# Designing an antibody against a cofactor biosynthesis protein

The target is an archaeal dinitrogenase iron-molybdenum cofactor biosynthesis protein.

Target sequence: MKVAISTTDGIEITKDHYGDGKFFLIYEIGDRIKFIEKRENNSPEEEHGAKEKAKGISAILSDIPVFIGYQFGPNIMRIKDKFLPVISRERKIEKALELLRKYENEIKKELKAPRGRAIIMNEGGIRFVEVKDTKDF

Starting antibody Fv, numbered sequentially along each chain: VH: EVQLQESGPGLAKPSQTLSLTCSVTGSSVTRGIRNWIRKFPGNKLEYMGYILPLGDTLYNPSLKSQISITRDTSKNHYYLQLNSVTTEDTATYYCARIEGFGSPFDVWGTGTTVTVSS VL: DIVLTQSPASLPVSLGQRATISCRASKSVLLRGTNTLHWYQQKPGQPPKPLIYLASKLASGVPARFSGSGSGTDFTLNIHPVEEEDAATYYCQHESATNITFGGGTKLEIK

The two are predicted to dock like this:
Amino acid sequence: MKVAISTTDGIEITKDHYGDGKFFLIYEIGDRIKFIEKRENNSPEEEHGAKEKAKGISAILSDIPVFIGYQFGPNIMRIKDKFLPVISRERKIEKALELLRKYENEIKKELKAPRGRAIIMNEGGIRFVEVKDTKDF
Amino acid sequence: EVQLQESGPGLAKPSQTLSLTCSVTGSSVTRGIRNWIRKFPGNKLEYMGYILPLGDTLYNPSLKSQISITRDTSKNHYYLQLNSVTTEDTATYYCARIEGFGSPFDVWGTGTTVTVSS
Amino acid sequence: DIVLTQSPASLPVSLGQRATISCRASKSVLLRGTNTLHWYQQKPGQPPKPLIYLASKLASGVPARFSGSGSGTDFTLNIHPVEEEDAATYYCQHESATNITFGGGTKLEIK
């Protein structure tokens, strides 16, 4: 499965909202973790309107089903309907990728289900949360 | 204190494979982004490529068919391999680190000079 | 890829004067409010050292007589007043998603 990690430094998932990182790192998760490419986040900044920002992110990542972030902020309401948001409690990209491989089967099963949930994962487990508002995302 | 030191053959013949080692002390080779840069006669710098903490690589497109960057975490080393060298590959080779994307090269080795001639 | 063009290639300057070095990018280097353009100093027999990062920020230990400015495609390194230890080659550098590129270098010489 292809995943997009929001980052600015390439070492950690961005601490900011998902759409505010400077880059997206594209990985294929399967029998091994395969790095695909780095994409620039040239989406409009928040001051140009939240709707234009979300459209820009969706255009950059239109081929990617799984979005990996630390927090999503208000954008999760637009993301959850088309993509699978995954919140990693591990900010180190290396650790987040290990968790993605560990929970690969659970995440793939959720990809087959209707959109509207987010995943929260850490070393201790994985859980599925209905996205009803921006609280806790 | 993080320190980097290149080592290599000094001389190579055309068509050979060039192999260089960067020895890392004071930090893990898996911390930060590990790079190779070379300086040609005439003082032009060329970026060659990097290896990420997970071992993923990016190569300068002009070198993609010739270059390989690998590491040995147990020795705390990383390596440059450049296949099918020519006299145009004569340069001083540097290993260098950046802390993450968008950062400057903050730690450099002293450089090793490689001359490619028949 | 972004091409960085430095000018001049050679810059003779008298002690105490101002040195001005230009770096021009073939495309804007501005991404999400940040100009990812760095300047390096390389003295003979030494590796390059960071001088200015993110267009205008001084690297650790760099004297205030060095300054960087510019945004988008046009960037400038200024040295004022020029001192003897400033004799070196100066490089600009940018990182894109697919490559890292250097300018061609500017050799600063003391008259």
């Amino acid at each position: 499965m292809k995943v997009a990690i929001s980052t600015t430094d390439g070492i950690e998932i961005t601490k900011d909202h998902y759409g505010d990182g400077k880059f997206f790192l594209i990985y294929e998760i399967g029998d091994r973790i395969k790095f695909i490419e780095k994409r620039e986040n040239n989406s409009p900044e928040e001051e140009h309107g939240a709707k234009e920002k979300a459209k820009g992110i969706s255009a950059i990542l239109s081929d990617i089903p799984v979005f990996i972030g630390y927090q999503f902020g208000p954008n999760i309401m637009r993301i959850k309907d088309k993509f699978l948001p995954v919140i990693s409690r591990e900010r180190k990209i290396e650790k987040a990728l290990e968790l993605l491989r560990k929970y690969e089967n659970e995440i793939k099963k959720e990809l087959k289900a209707p959109r509207g949930r987010a995943i929260i994962m850490n070393e201790g487990g994985i859980r599925f949360v209905e996205v009803k508002d921006t609280k806790d995302f | 204190e993080v320190q980097l030191q290149e080592s290599g053959p000094g001389l190579a013949k055309p068509s050979q494979t060039l192999s260089l080692t960067c020895s890392v002390t004071g930090s893990s080779v898996t911390r930060g982004i590990r790079n190779w840069i070379r300086k040609f006669p005439g003082n032009k710098l060329e970026y060659m490529g990097y290896i990420l903490p997970l071992g993923d690589t990016l190569y300068n497109p002009s070198l993609k068919s010739q270059i390989s960057i690998t590491r040995d975490t147990s020795k705390n080393h990383y390596y440059l391999q450049l296949n099918s060298v020519t006299t145009e590959d004569t340069a001083t080779y540097y290993c260098a680190r950046i802390e993450g994307f968008g950062s400057p090269f903050d730690v450099w080795g002293t450089g090793t000079t490689v001359t490619v001639s028949s | 890829d972004i091409v960085l063009t430095q000018s001049p290639a050679s810059l003779p300057v008298s002690l105490g004067q101002r040195a001005t070095i230009s770096c021009r990018a073939s495309k804007s280097v501005l991404l999400r409010g940040t100009n990812t353009l760095h300047w390096y100093q390389q003295k003979p027999g030494q590796p390059p050292k960071p001088l200015i990062y993110l267009a205008s920020k001084l690297a650790s230990g760099v004297p205030a007589r060095f300054s960087g400015s510019g945004s988008g495609t046009d960037f400038t390194l200024n040295i004022h007043p020029v001192e003897e230890e400033d004799a070196a080659t100066y490089y600009c550098q940018h990182e894109s998603a697919t490559n890292i590129t250097f300018g061609g270098g500017t050799k600063l010489e003391i008259k």

All structures and shifts in binding described here are computed predictions, not measurements.

## The CDR-L1 and CDR-H3 loops

Problem: Is heavy Ile33→Asn/heavy Gly100→Tyr/light Arg32→Asn predicted to favour binding?

Solution: No, it is strongly unfavourable, and the mutant has no reliable pose. In the starting design, our first incumbent, light Arg32 forms a salt bridge with target Asp20 and hydrogen bonds with Gly19, Asn41 and Ser43. Short, neutral asparagine probably cannot replace these. The heavy changes, at positions grazing target Asp9 and Ile11, may also contribute.

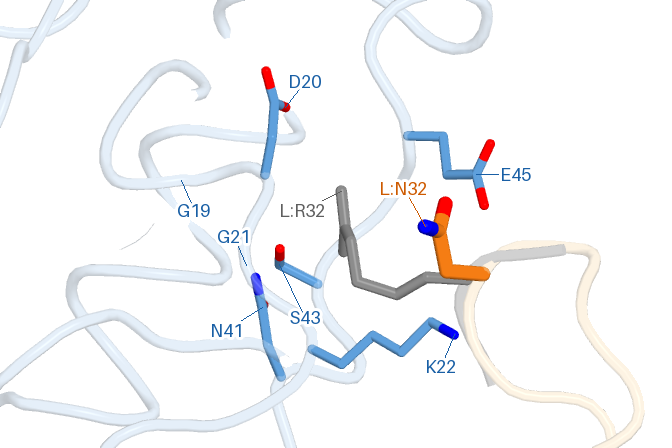
Light Arg32→Asn, overlaid on the incumbent's pose near target Asp20, Asn41 and Ser43, with the old side chain gray, the new one orange and target residues blue. Only one of the repeated predictions is pictured each time, with dashes for its possible hydrogen bonds; the text goes by what most predictions agree on, which may be fewer bonds.

Problem: Would light Leu31→Met/light Ala97→Asn likely compromise the hold on the target?

Solution: Yes, the predicted hold is far weaker, with no dependable pose. Light Leu31 rests against target Phe23 and Glu40, and light Ala97 against Lys38 and Glu40. Flexible methionine or larger, polar asparagine may spoil this fit.

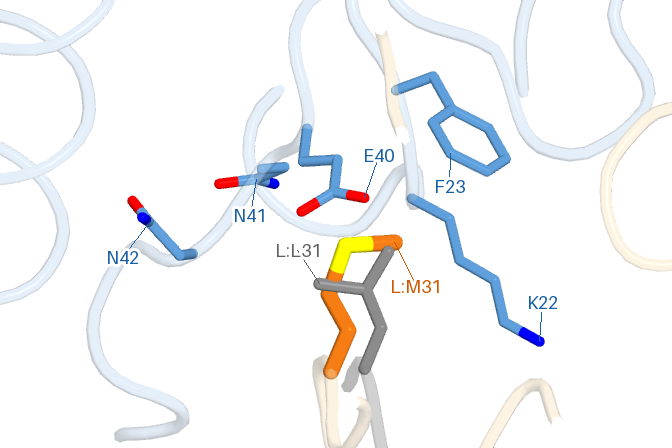
Light Leu31→Met beside target Phe23 and Glu40.

Problem: Does heavy Gly102→Pro/light Asn99→Thr make a better predicted binder?

Solution: No, a much worse one, whose placement is uncertain. Neither original residue touches the target consistently, so contacts do not explain this. Proline restricts the backbone and might distort CDR-H3.

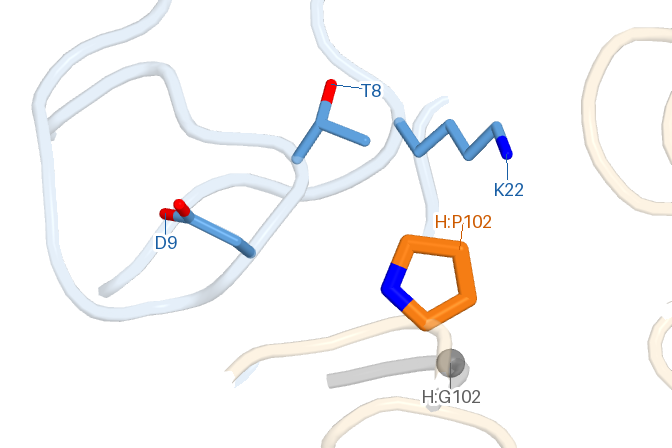
Heavy Gly102→Pro, overlaid on the incumbent's pose near target Thr8, Asp9 and Lys22.

Problem: Is the target expected to be bound less tightly after heavy Glu99→Gln/light Leu31→Thr?

Solution: Yes, far less tightly, and no trustworthy pose emerges. Heavy Glu99 only brushes target Ile11, though its charge could matter indirectly. Threonine at light 31 offers target Phe23 less nonpolar surface than leucine, another plausible cost.

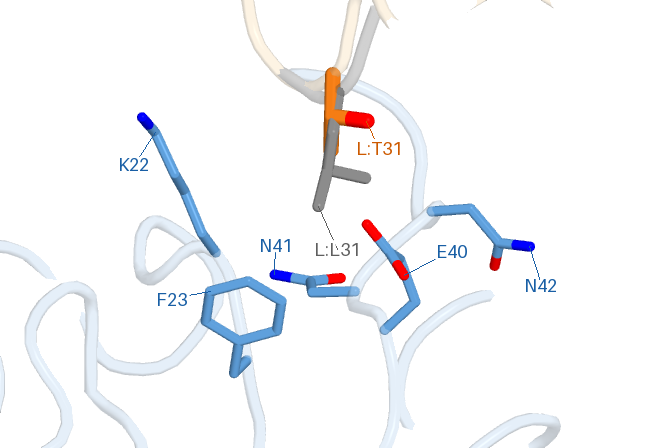
Light Leu31→Thr beside target Phe23 and Glu40.

Problem: Do the predictions favour heavy Pro53→Leu/heavy Phe101→Leu?

Solution: No, the mutant fares far worse and cannot be placed with confidence. Heavy Pro53 lies against target Ile11. Heavy Phe101 nestles among target Asp9, Gly10, Phe23, Leu25 and Lys38, and makes a backbone hydrogen bond with Asp9. Leucine is also hydrophobic but may fill this space poorly.

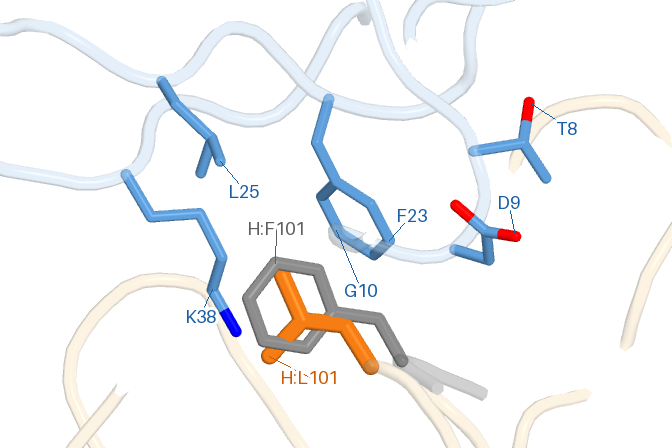
Heavy Phe101→Leu among target Asp9, Gly10, Phe23, Leu25 and Lys38.

## CDR-H2 and the neighbouring loops

Problem: Would heavy Pro53→Leu/heavy Asp56→Asn/light Asn99→Thr likely loosen the hold?

Solution: Unlikely; the predicted hold is about the same, and the incumbent stays. Heavy Leu53 trades target Ile11 for Ile93 and Glu94. Heavy Asn56 keeps aspartate's hydrogen bond to target Tyr27 and its contact with Phe35, while light Thr99 makes no lasting contact. Tolerance here suggests that heavy Gly102→Pro and heavy Phe101→Leu drove the earlier losses in their pairs.

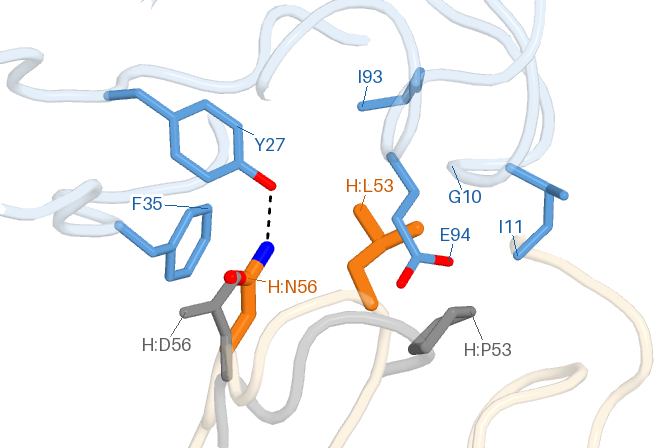
Heavy Asp56→Asn/Pro53→Leu with target Ile11, Tyr27, Phe35, Ile93 and Glu94.

Problem: Does heavy Tyr50→Arg/Asp56→Gln improve the modelled binder?

Solution: No, it makes it worse. Heavy Gln56 preserves the hydrogen bond to target Tyr27 and the contact with Phe35. But where heavy Tyr50 grazed target Lys38, arginine brings a second positive charge close. Repulsion is a reasonable explanation.

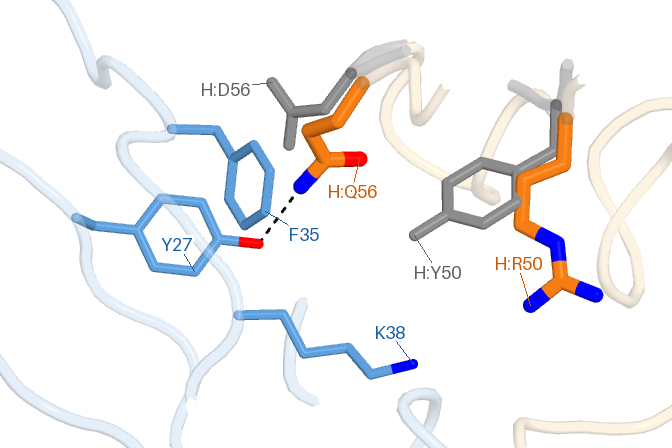
Heavy Asp56→Gln/Tyr50→Arg with target Tyr27, Phe35 and Lys38.

Problem: Is looser binding predicted after heavy Phe101→Met/light Leu31→Lys?

Solution: Yes, far looser, with no credible pose. Both original residues lean on target Phe23. Methionine lacks phenylalanine's broad, flat face, and lysine puts a charge near target Phe23 and Lys22. Either could be responsible.

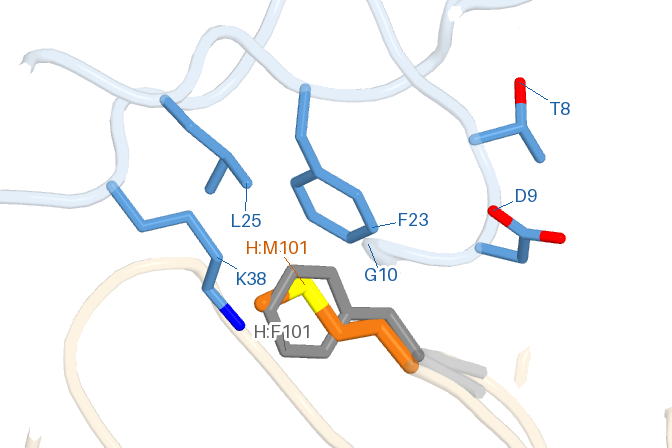
Heavy Phe101→Met among target Asp9, Gly10, Phe23, Leu25 and Lys38.

Problem: Is heavy Asp56→Met/Gly100→Ala expected to help binding?

Solution: No, it is highly unfavourable and leaves the pose unresolved. Methionine gives up the polar group that heavy Asp56 offers target Tyr27. Alanine might disturb the loop at heavy 100, which skims target Asp9 and Ile11. The two effects cannot be separated.

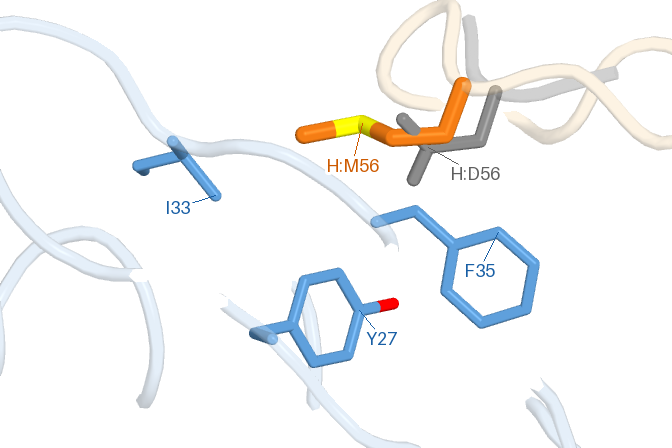
Heavy Asp56→Met near target Tyr27, Ile33 and Phe35.

## Around target Ile11, Lys22 and Phe23

Problem: Would heavy Ile33→Phe/Gly102→Met likely weaken the grip on the target?

Solution: Unlikely; the predicted grip tightens, and this mutant becomes the incumbent. Heavy Ile33 hardly reached the target, whereas phenylalanine settles against target Gly10 and Ile11. Heavy Met102 reaches target Lys22 and Phe23, where glycine had no stable contact.

The added nonpolar contact plausibly outweighs what is lost, including heavy Pro53's contact with target Ile11 and heavy Asp56's hydrogen bond to target Tyr27. Neither change can be credited alone.

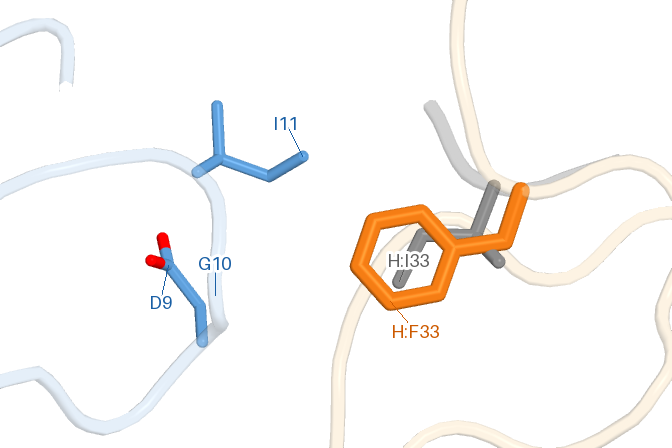
Heavy Ile33→Phe beside target Asp9, Gly10 and Ile11.

Problem: Does light Leu31→Phe/Glu95→Leu yield a better predicted binder?

Solution: No, a worse one. Light Leu31 touches target Lys22, Phe23 and Glu40, but phenylalanine meets only Gly21 and Lys22. Light Leu95 gains contact with target Phe23 while giving up glutamate's salt bridge to Lys38. Heavy Met102 also leaves target Phe23. Extra hydrophobic surface apparently does not repay these losses.

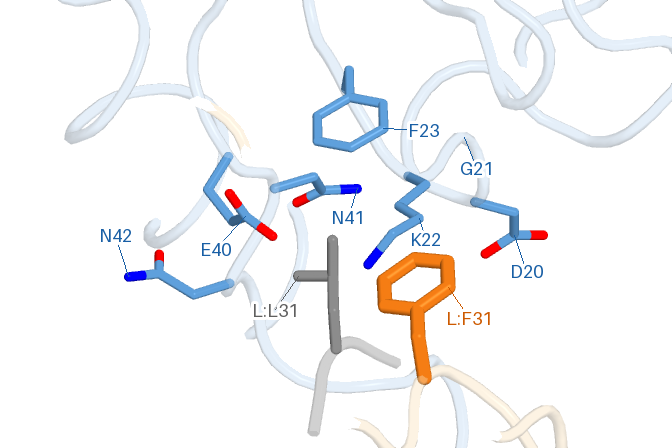
Light Leu31→Phe near target Gly21, Lys22, Phe23 and Glu40.

Problem: Is the target predicted to be held less tightly after heavy Asp56→Ser/Gly100→Asn?

Solution: No, about equally tightly, so the incumbent stays. Heavy Ser56 touches target Phe35 as aspartate does, and heavy Asn100 makes fuller contact with target Asp9. Heavy Met102 swaps target Phe23 for Thr8. Gains and losses seem to balance, and heavy 100 evidently need not be glycine.

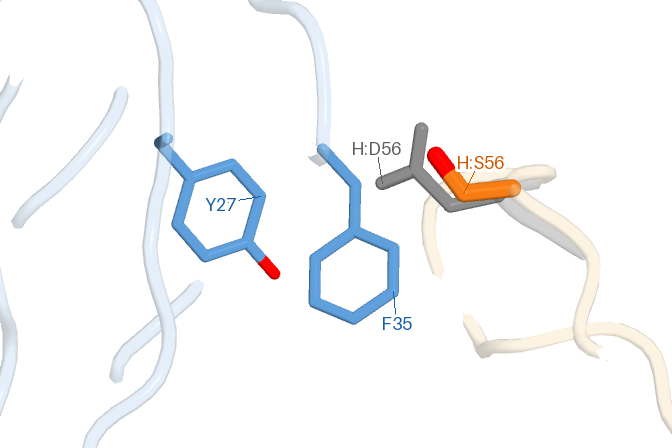
Heavy Asp56→Ser near target Tyr27 and Phe35.

Problem: Is heavy Phe33→Ile/light Leu31→Lys/light Arg32→Leu a favourable combination in the predictions?

Solution: No, it is unfavourable. Heavy Ile33 again only grazes the target, and light Lys31 keeps target Glu40 but loses Lys22 and Phe23. Light Leu32 still lies against the target but loses arginine's hydrogen bonds and its salt bridges to target Asp20 and Glu45. Heavy Asp56 regains its bond to target Tyr27, apparently too little to compensate.

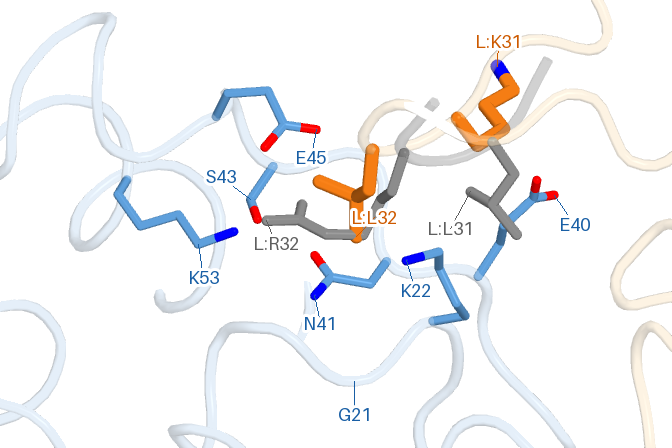
Light Arg32→Leu/Leu31→Lys near target Lys22, Glu40, Asn41, Ser43 and Glu45.

Problem: Would heavy Asp56→Thr/light Leu31→Val/light Ser96→Asp likely compromise the hold?

Solution: Yes, severely by prediction, and no convincing pose remains. Valine may be too short for light Leu31's contacts. Light Ser96 bonds to target Lys38 through its backbone, so aspartate could interfere only indirectly. Branched threonine might also fit poorly at heavy 56, beside target Phe35.

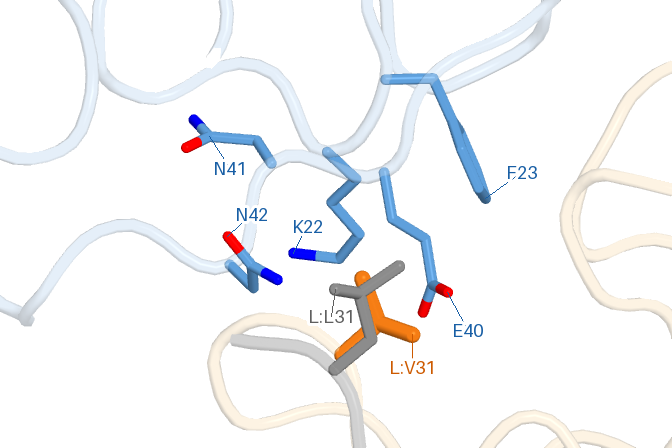
Light Leu31→Val beside target Lys22, Phe23 and Glu40.

## The target's Phe35–Glu45 stretch

Problem: Does heavy Arg34→Trp/Tyr50→Trp make this a better binder in the models?

Solution: Yes, and it becomes the incumbent. Heavy 34 has no regular target contact before or after, and heavy 50 still only skims target Lys38. Heavy Leu52 and Leu58 now meet target Phe35, while light Ser96 loses its bond to target Lys38. The tryptophans may act indirectly by repositioning the loops.

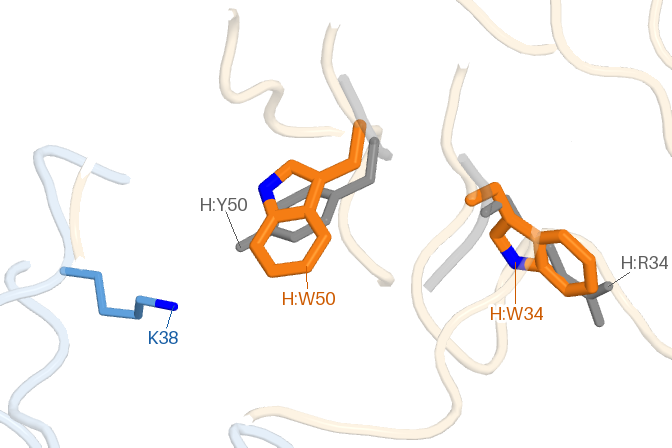
Heavy Tyr50→Trp/Arg34→Trp, shown with target Lys38.

Problem: Is weaker binding expected after heavy Glu99→Asp/light Arg32→Leu/light Thr34→Ala?

Solution: Yes, far weaker. Light Leu32 retains a backbone hydrogen bond with target Lys22, but arginine's salt bridges and its bonds to target Gly19 and Ser43 vanish. Light Ala34 lacks the hydroxyl with which threonine bonds to target Lys22. Heavy 99 brushes target Ile11 either way, so the light chain's polar losses are the likelier cause.

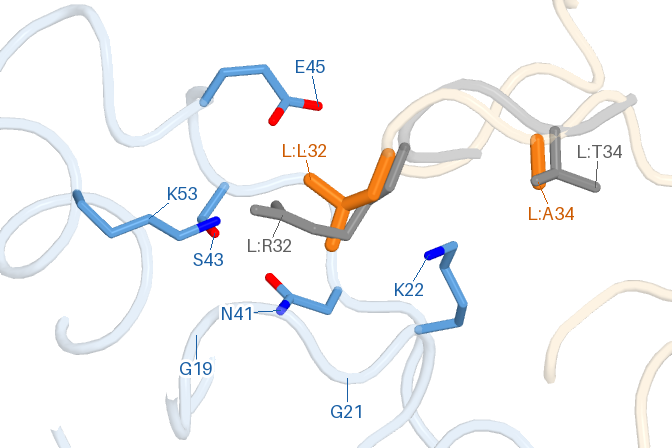
Light Arg32→Leu/Thr34→Ala near target Gly19, Lys22, Ser43 and Glu45.

Problem: Is heavy Trp50→Tyr/heavy Leu52→Met/light Leu30→Ile predicted to benefit binding?

Solution: Yes, it is favourable and replaces the incumbent. Heavy Met52 rests on target Phe35 as leucine did, heavy Tyr50 grazes target Lys38, and light 30 still lacks consistent contact. Heavy Leu58 leaves target Phe35, and light Arg32 loses its backbone bond with target Lys22. The contacts do not explain the gain, though heavy Trp50 is evidently dispensable.

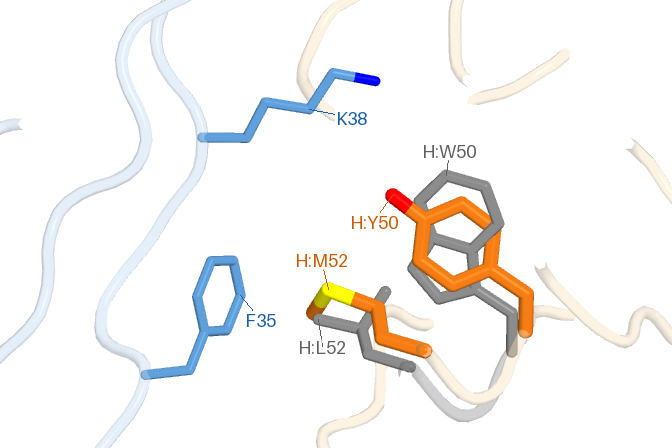
Heavy Leu52→Met/Trp50→Tyr with target Phe35 and Lys38.

## What the target wants from a binder

The last mutant is the best overall, with a confidently modelled interface and far better predicted binding than the start. It carries forward heavy Ile33→Phe/Arg34→Trp/Leu52→Met/Gly102→Met and light Leu30→Ile.

Final sequence: VH: EVQLQESGPGLAKPSQTLSLTCSVTGSSVTRGFWNWIRKFPGNKLEYMGYIMPLGDTLYNPSLKSQISITRDTSKNHYYLQLNSVTTEDTATYYCARIEGFMSPFDVWGTGTTVTVSS VL: DIVLTQSPASLPVSLGQRATISCRASKSVILRGTNTLHWYQQKPGQPPKPLIYLASKLASGVPARFSGSGSGTDFTLNIHPVEEEDAATYYCQHESATNITFGGGTKLEIK

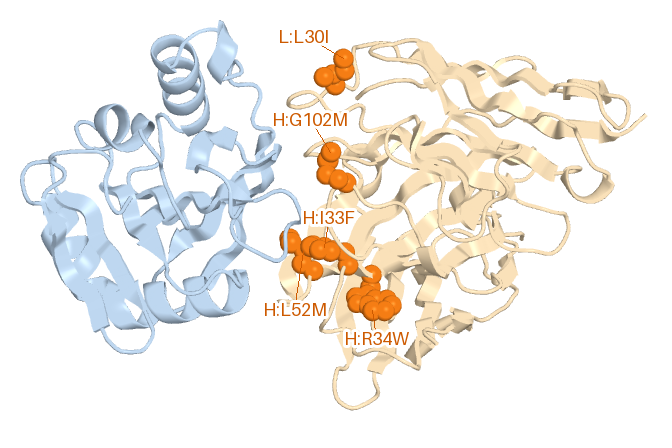
The final complex, with the target pale blue, the binder pale orange and side chains that differ from the start as orange spheres.

The predictions favour a nonpolar centre: aromatic heavy Phe101 against target Gly10, Phe23 and Leu25, with heavy Met102 and light Leu31 beside target Lys22 and Phe23. On the flanks, aromatic heavy Phe33 covers target Gly10 and Ile11, and flexible heavy Met52 meets target Phe35. Heavy Trp34 may help indirectly.

They also favour matched charges: long, positive light Arg32 for target Asp20 and Glu45, and negative light Glu95 for target Lys38. Heavy 56 tolerates aspartate, asparagine or serine, and its hydrogen bond to target Tyr27 appears optional.

The predictions argue against replacing heavy Phe101, light Leu31 or light Arg32, putting proline at heavy 102, or bringing a positive charge to heavy 50 beside target Lys38. Because every mutant combines changes, these preferences for single positions remain inferences.